# Reading the interface between a minibinder and thymidylate kinase

Our target was thymidylate kinase from Cyanobacteriota, an enzyme that phosphorylates dTMP on the way to DNA synthesis.

Here is its sequence: MRGRFLVLEGIDGCGKTTQLKALADWLPASGLMPSGAQLITTREPGGTALGQALRQLLLHPPEEQAPATRAELLLYAADRAQHVQTRLEPALAAGDWVLSDRYCGSTAAYQGYGRGLDLDLITQLEQLATAGLQPDLCLWLELSPELAAQRRSGQQQDRIEAEGLAFLARVHQGFAELSQRPLWRRVDASLPPEQVHQQVQHLVREGLELAL

And here is the starting binder, 67 residues long: MTHRERLLALLRRFVGDDPIVYFAGGIFAAAADPENSPEAEELIARGLKNLKAAIRGEDDEDFDFLR

In silico complex, binder last:
């Protein structure tokens, strides 16, 4: 009995870490998971040992030399391919559930809409990287780029977070377009954290029960 | 055509002469190869070493990934 694969997406500063922890605590107690299934939480990039090395290069490159945009895309695809083959697919095939902090939606939003890379190219690479693995549900934690930037003020920034507001606006538009897909749900992340979590619980129940 | 042949054909079309892009493509091809062979782990490790060197501008080009 194959497990379920859930993904949280959103721009940095949208509260994804708080909501990921809350959902990971709640989901095993929700009554939705089959008896004996475990919940595995993970992230991209960095969900494997290779992914951790790739995350460092992507977010904190040496010599302040950012990889070219095509190299950036290929490294995210490599991280995802390793993550799928060695962690996601084995867990799901064993009947365990997976909750991931980011997946293919992040690449389309950041590398596609943000960087301007060809979305058809991204689709081809993702098909090869994922071997067709798709989430059962994807939750977009929607927050305006301006409010997300305000929430992040005074924190350390990686190379992606330092891109500025115009880049984040394109990424936000990318997520907005992706959120129209059938397995995506919008979450109003401007609400207080407890209310955001209650919305997440409702959308998870609705999204997974209707998939039966 | 095998999955490896499809991967290499796609990558040859999109990688150019930039050594950073070349080594990133090699790491992806190894990671995405469904054979999941022990050789893939070694190729990834060597690809990471060469990619880091290329980012620093160091001349370490004894690795030919897309042959």

The site was mostly helical and rich in leucine and alanine. The target's R70 to T86 formed its middle, with L121 to A129 on one flank, and L50 to L57 and the loop around P62 on the other. The binder faced it with three helices.

Keep in mind that every structure and every effect on binding here was computed, and none was measured. Each mutant was built on the best binder so far, the working design, and compared with it.

## 1. I27F

We began in the binder's second helix, where I27 only grazed the target's L75 and A78. I27F underperformed in silico and was dropped. The model could not place this mutant with confidence, so poor room for an aromatic ring is only a guess at the cause.

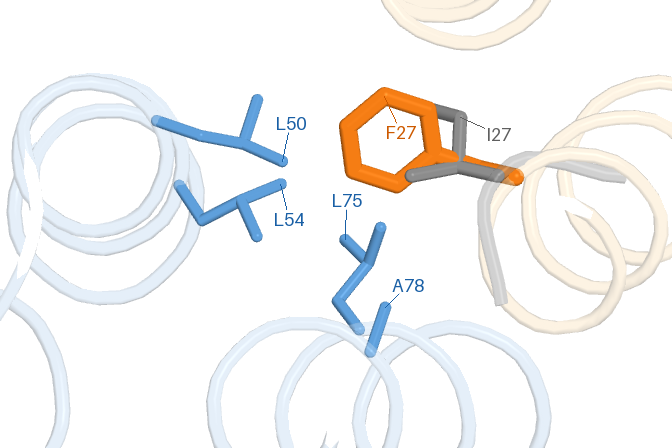
I27F is shown with the old side chain in gray, the new one in orange, and the target's L50, L54, L75 and A78 in blue. Only one of the repeated predictions is pictured each time, with dashes for its possible hydrogen bonds; the text follows the consensus of the predictions, so the two can differ.

## 2. F14I

In the first helix, F14 lay against the target's R70 and L121, and its backbone hydrogen-bonded to R70. F14I was predicted to boost binding and entered the working design. Isoleucine kept those contacts and added the target's L74 and L125. A compact, branched side chain probably fitted among these leucines better than a flat ring.

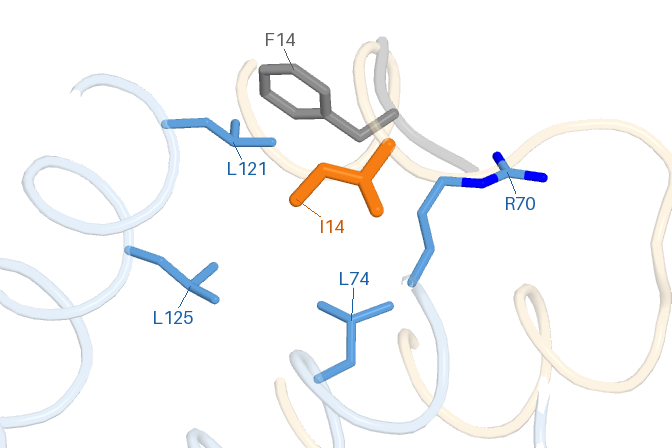
F14I appears with the target's R70, L74, L121 and L125.

## 3. L10Q

One turn earlier, the binder's L10 rested on the target's L121, Q124, L125 and L128. With L10Q, the binder was far less likely to bind, by the model, so leucine stayed. Glutamine found no lasting partner, and the binder's H3, R6 and I14 also lost packing. An amide was probably too polar for this leucine patch.

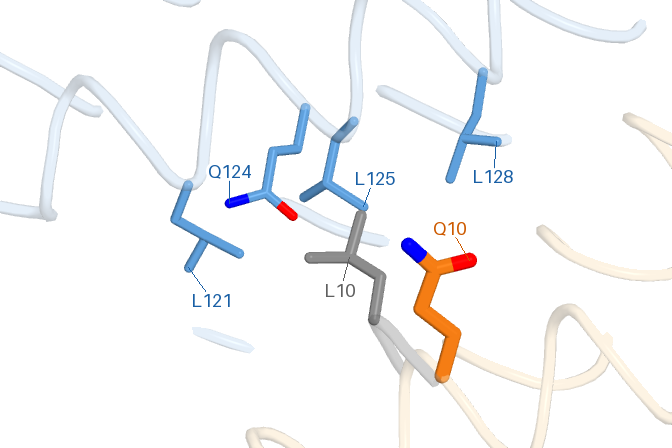
L10Q is drawn with the target's L121, Q124, L125 and L128.

## 4. L7T and I55M

This mutant changed L7, which brushed the target's L128, and I55, which met the target's P62 from the third helix. It outperformed the working design in silico, and both mutations were carried forward. T7 remained marginal, while M55 spread across the target's P61, P62 and P67. Methionine's flexible reach into that loop is a plausible explanation, although neither mutation was tried alone.

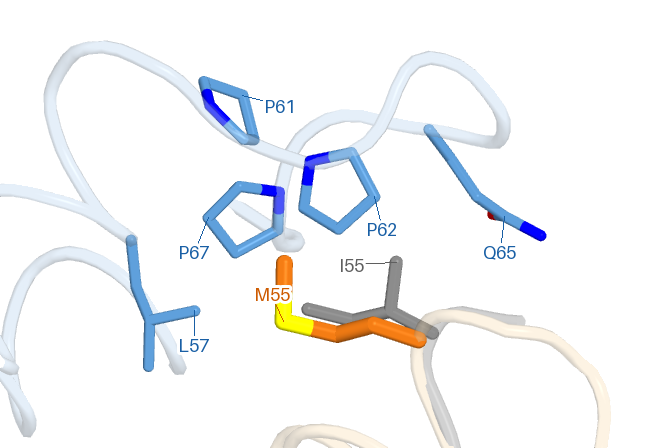
I55M is shown beside the target's L57, P61, P62, Q65 and P67.

## 5. F28I

Back in the second helix, F28 bridged two target helices, touching A77 and A78 on one and L125, L128 and A129 on the other. F28I was predicted to diminish binding sharply and was discarded. Isoleucine fell short of the target's L125 and A129, and the binder's H3 lost its hold on the target's L128. Contacts gained elsewhere apparently could not replace the ring's span.

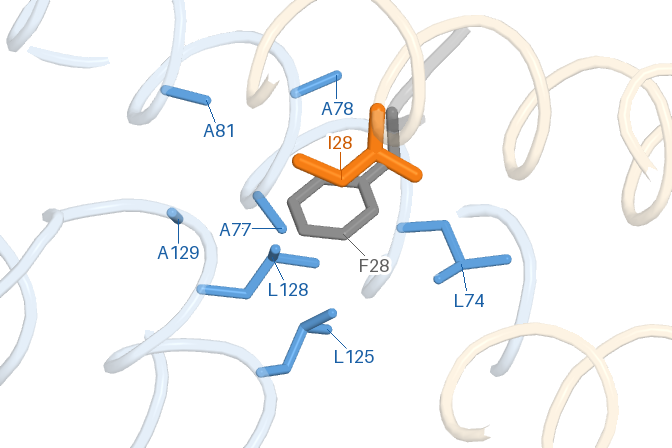
F28I appears among target residues including A77, A78, L125, L128 and A129.

## 6. R13L and I14R

The binder's R13 hydrogen-bonded to the target's Q124, while its neighbor I14 engaged the target's R70, L74 and L121. Together, R13L and I14R underperformed in silico, and neither was kept. Neither new residue held a steady contact. Losing a hydrogen bond and putting a charge beside leucines could each have contributed.

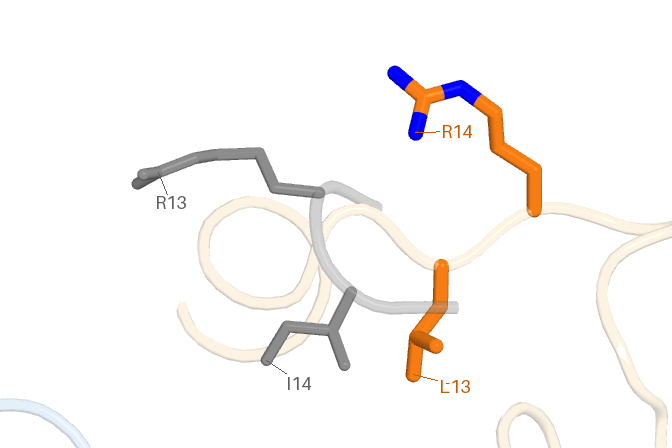
R13L and I14R are shown with the old binder laid onto the new pose.

## 7. F28L and A31I

Here the bridging F28 changed along with A31, which sat on the target's A78. The pair was predicted to diminish binding, leaving the working design as it was. I31 added the target's L50, A81 and Q82, but L28 missed the target's L125 and A129, just as isoleucine had. That again suggested a need for the ring, though the two effects could not be separated.

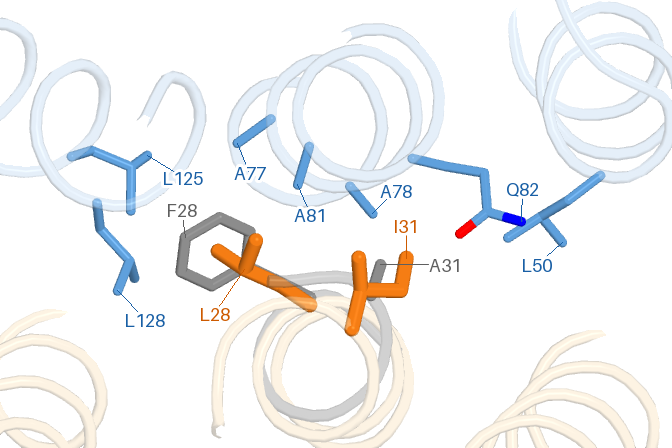
F28L and A31I are drawn with the target's L50, A77, A78, A81, Q82, L125 and L128.

## 8. V21A and L51M

V21, in the second helix, touched the target's R70 and A71, and L51, in the third, touched the target's L75. This mutant performed about the same in silico and was not adopted. A21 retained only the target's A71, and M51 stayed on L75. Gains and losses elsewhere may have balanced out.

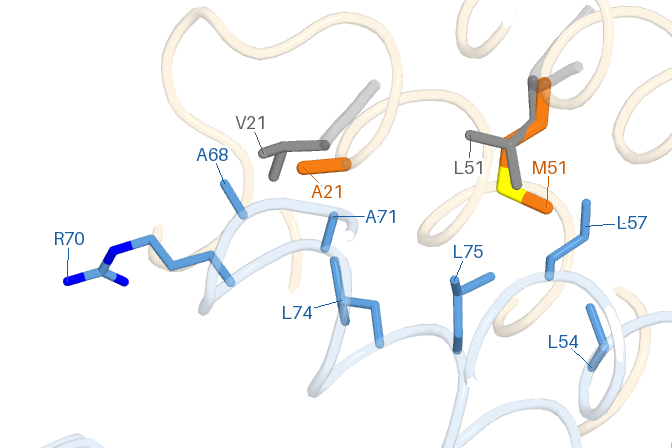
V21A and L51M appear with target residues including L57, R70, A71 and L75.

## 9. I44A and D60T

The third helix's I44 leaned on the target's L50, whereas D60, in a binder loop, had no regular partner on the target. By the model, this mutant was more likely to bind, and it became the working design. Neither new residue made a steady contact, but the binder's I27 and L51 now reached the target's L54 and L57, respectively. Perhaps the helices settled differently; the contacts gave no direct explanation.

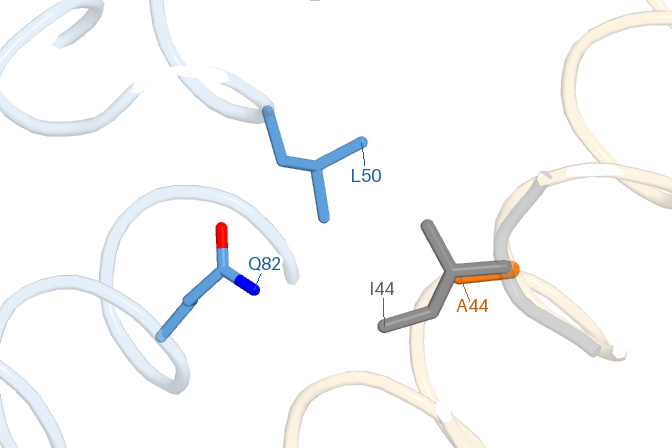
I44A is shown with the target's L50 and Q82.

## 10. R13K

Next came R13 alone, the binder's hydrogen-bond partner for the target's Q124. R13K was predicted to leave binding about unchanged, and arginine stayed. Lysine only skimmed that glutamine, which suggested that the hydrogen bond contributed little.

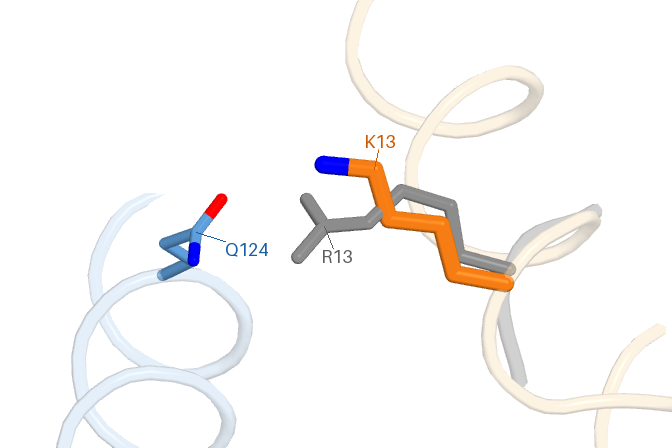
R13K is drawn beside the target's Q124.

## 11. L48V

On the third helix, L48 lightly touched the target's L50, A53, L54 and L57. L48V made no clear difference in silico and was set aside. Valine still brushed the same leucines, so this position probably bore little load with either side chain.

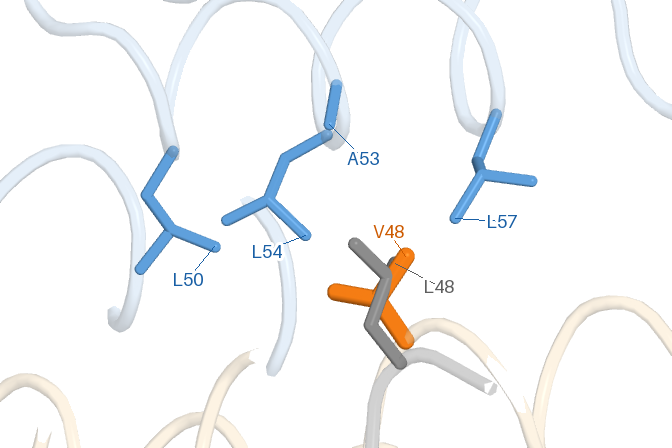
L48V appears with the target's L50, A53, L54 and L57.

## 12. L11P

Within the first helix, L11 made only glancing contact with the target's L74. L11P underperformed by a wide margin in silico and was rejected. Proline lost that contact, but so small a loss hardly explained the result. Proline disrupts helical hydrogen bonding, and the leucine may also have supported the binder's own core.

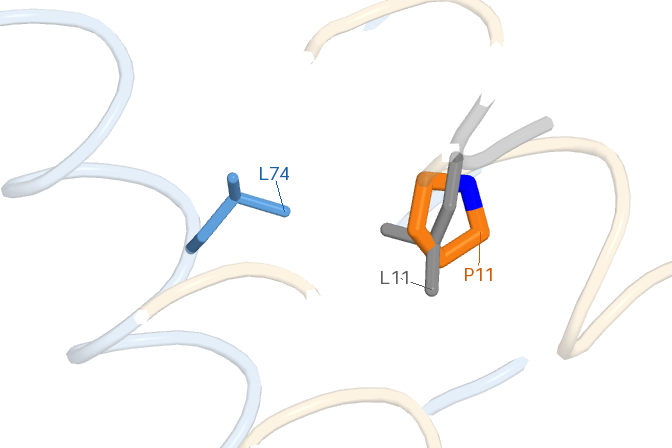
L11P is shown near the target's L74.

## 13. L11H

The same L11, at the edge of the target's L74, then became histidine. Binding was predicted to diminish greatly, so leucine again stayed. H11 made no stable contact, and the binder's distant I27, M55 and R56 lost packing. Since histidine lacks proline's backbone constraint, the two mutants together suggested that the fold needed a hydrophobic side chain here.

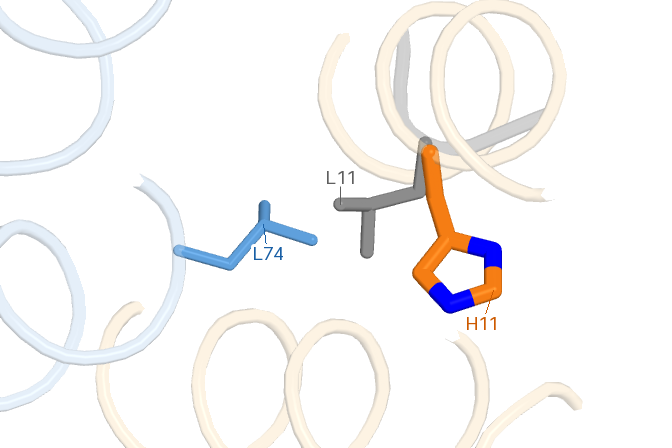
L11H is drawn with the target's L74.

## 14. H3Y and A24V

The binder's H3 lay against the target's L128 and hydrogen-bonded to its backbone, while A24 nestled among the target's A71, L74 and L75. This mutant was much less likely to bind, by the model, and went no further. Y3 preserved histidine's contacts, but V24 lost the target's A71, and the third helix shed contacts too. Crowding at position 24 seemed likely, although tyrosine could not be cleared.

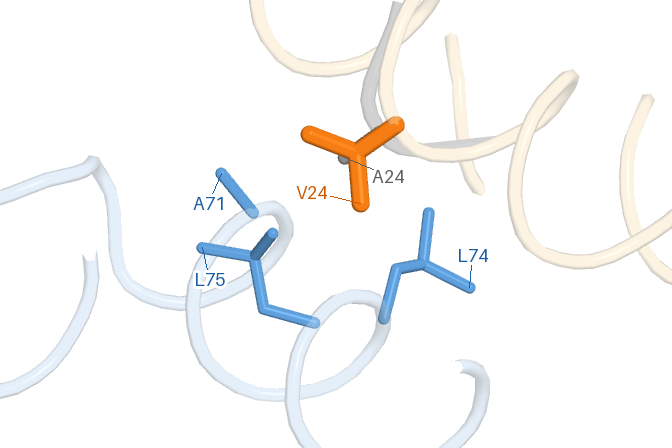
A24V appears with the target's A71, L74 and L75.

## 15. I14P and A24T

Now A24, on those same target residues, changed alongside I14, which lay on the target's R70, L74 and L121. The pair underperformed severely in silico and was dropped. P14 kept the backbone hydrogen bond to the target's R70 but lost its packing, while T24 retained alanine's partners. Lost packing, helix distortion or extra bulk at position 24 could all have mattered.

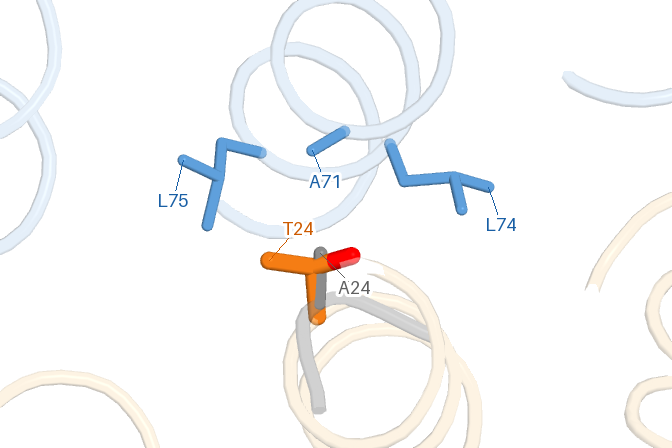
A24T is shown among the target's A71, L74 and L75.

## 16. D18M and A32E

D18, in a binder loop, grazed the target's A68, and A32, in the second helix, just reached the target's A81, Q85 and L128. These mutations were predicted to diminish binding heavily, and neither was kept. No reliable pose emerged, so there were no contacts to interpret. Glutamate may have brought charge too near a nonpolar surface, or the loop may have needed its aspartate.

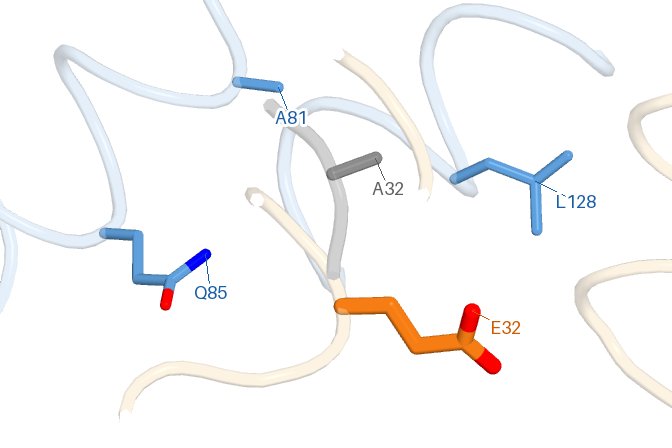
A32E is drawn with the target's A81, Q85 and L128, with the mutant laid onto the earlier design's pose.

## 17. K52E and A53R

In the third helix, K52 rested on the target's L57, while the binder's A53 had no consistent contact. The mutant was about as likely to bind, by the model, and was not carried forward. E52 still touched the target's L57, and R53 stayed out of the interface. That packing probably relied on the side chain's carbon stem more than its charge.

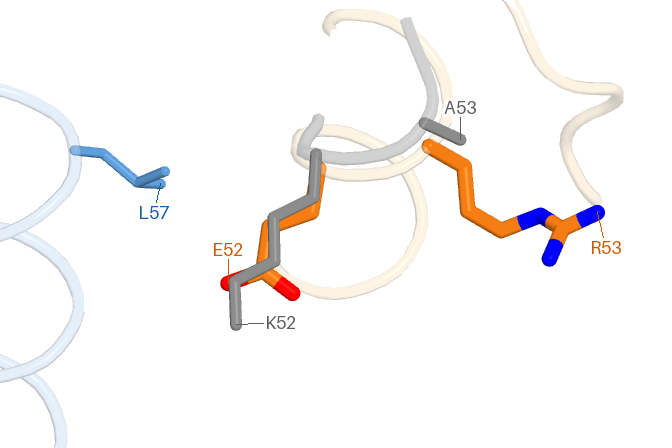
K52E and A53R appear with the target's L57.

## 18. A31T and P34Y

The binder's A31 sat on the target's A78, and P34, in the following loop, brushed the target's Q85. In silico, this mutant roughly tied with the working design, which was retained. T31 hydrogen-bonded to the backbone of the target's A78, and Y34 to the backbones of the target's L128, A129 and A131. These bonds may only have repaid the cost of stripping water from polar groups.

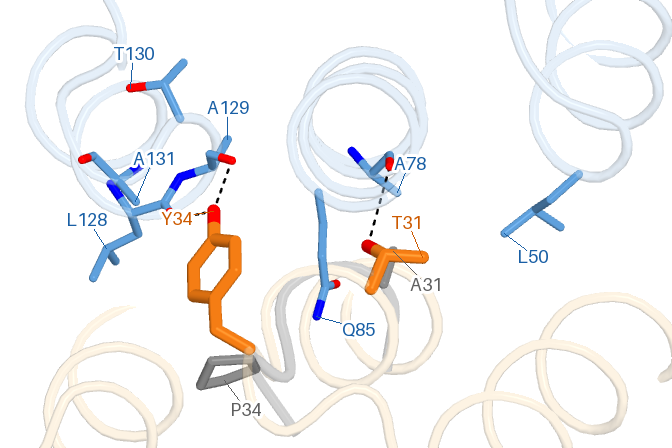
A31T and P34Y are shown with target residues including A78, Q85, L128, A129 and A131.

## What the predictions favored

The best design was mutant 9, which carried L7T, F14I, I44A, I55M and D60T and far outperformed the start in silico.

Here is its sequence: MTHRERTLALLRRIVGDDPIVYFAGGIFAAAADPENSPEAEELAARGLKNLKAAMRGEDTEDFDFLR

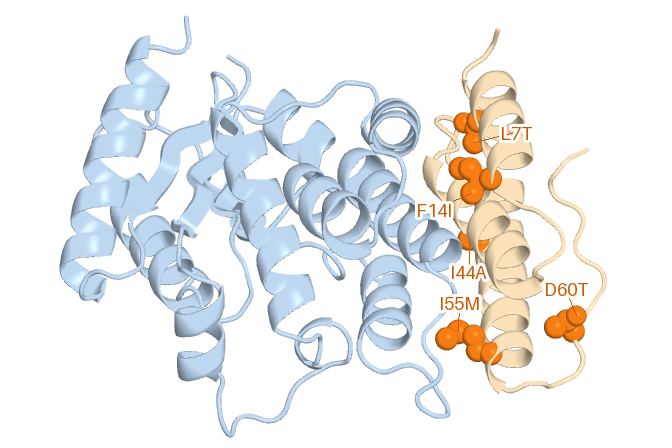
The final complex is shown with the target in pale blue, the binder in pale orange, and side chains that differ from the start as orange spheres.

So what did this target want? The predictions favored well-fitted hydrophobic side chains. On the binder's first helix, that meant leucine at 10 and isoleucine at 14 against the target's leucine patch, with L11 probably supporting the fold. On the second, it meant phenylalanine at 28 to span two target helices, and isoleucine over phenylalanine at 27. Paired mutations pointed, less firmly, to alanine at 24 and 44, and to methionine at 55 against the target's proline-rich loop.

The binder's positions 13 and 48 tolerated conservative changes, and extra hydrogen bonds from 31 and 34 brought no predicted gain. Above all, the predictions argued against a polar side chain at 10, proline or histidine at 11, and losing the ring at 28. They also gave reason for caution with proline or charge at 14, added bulk at 24, and D18M together with A32E.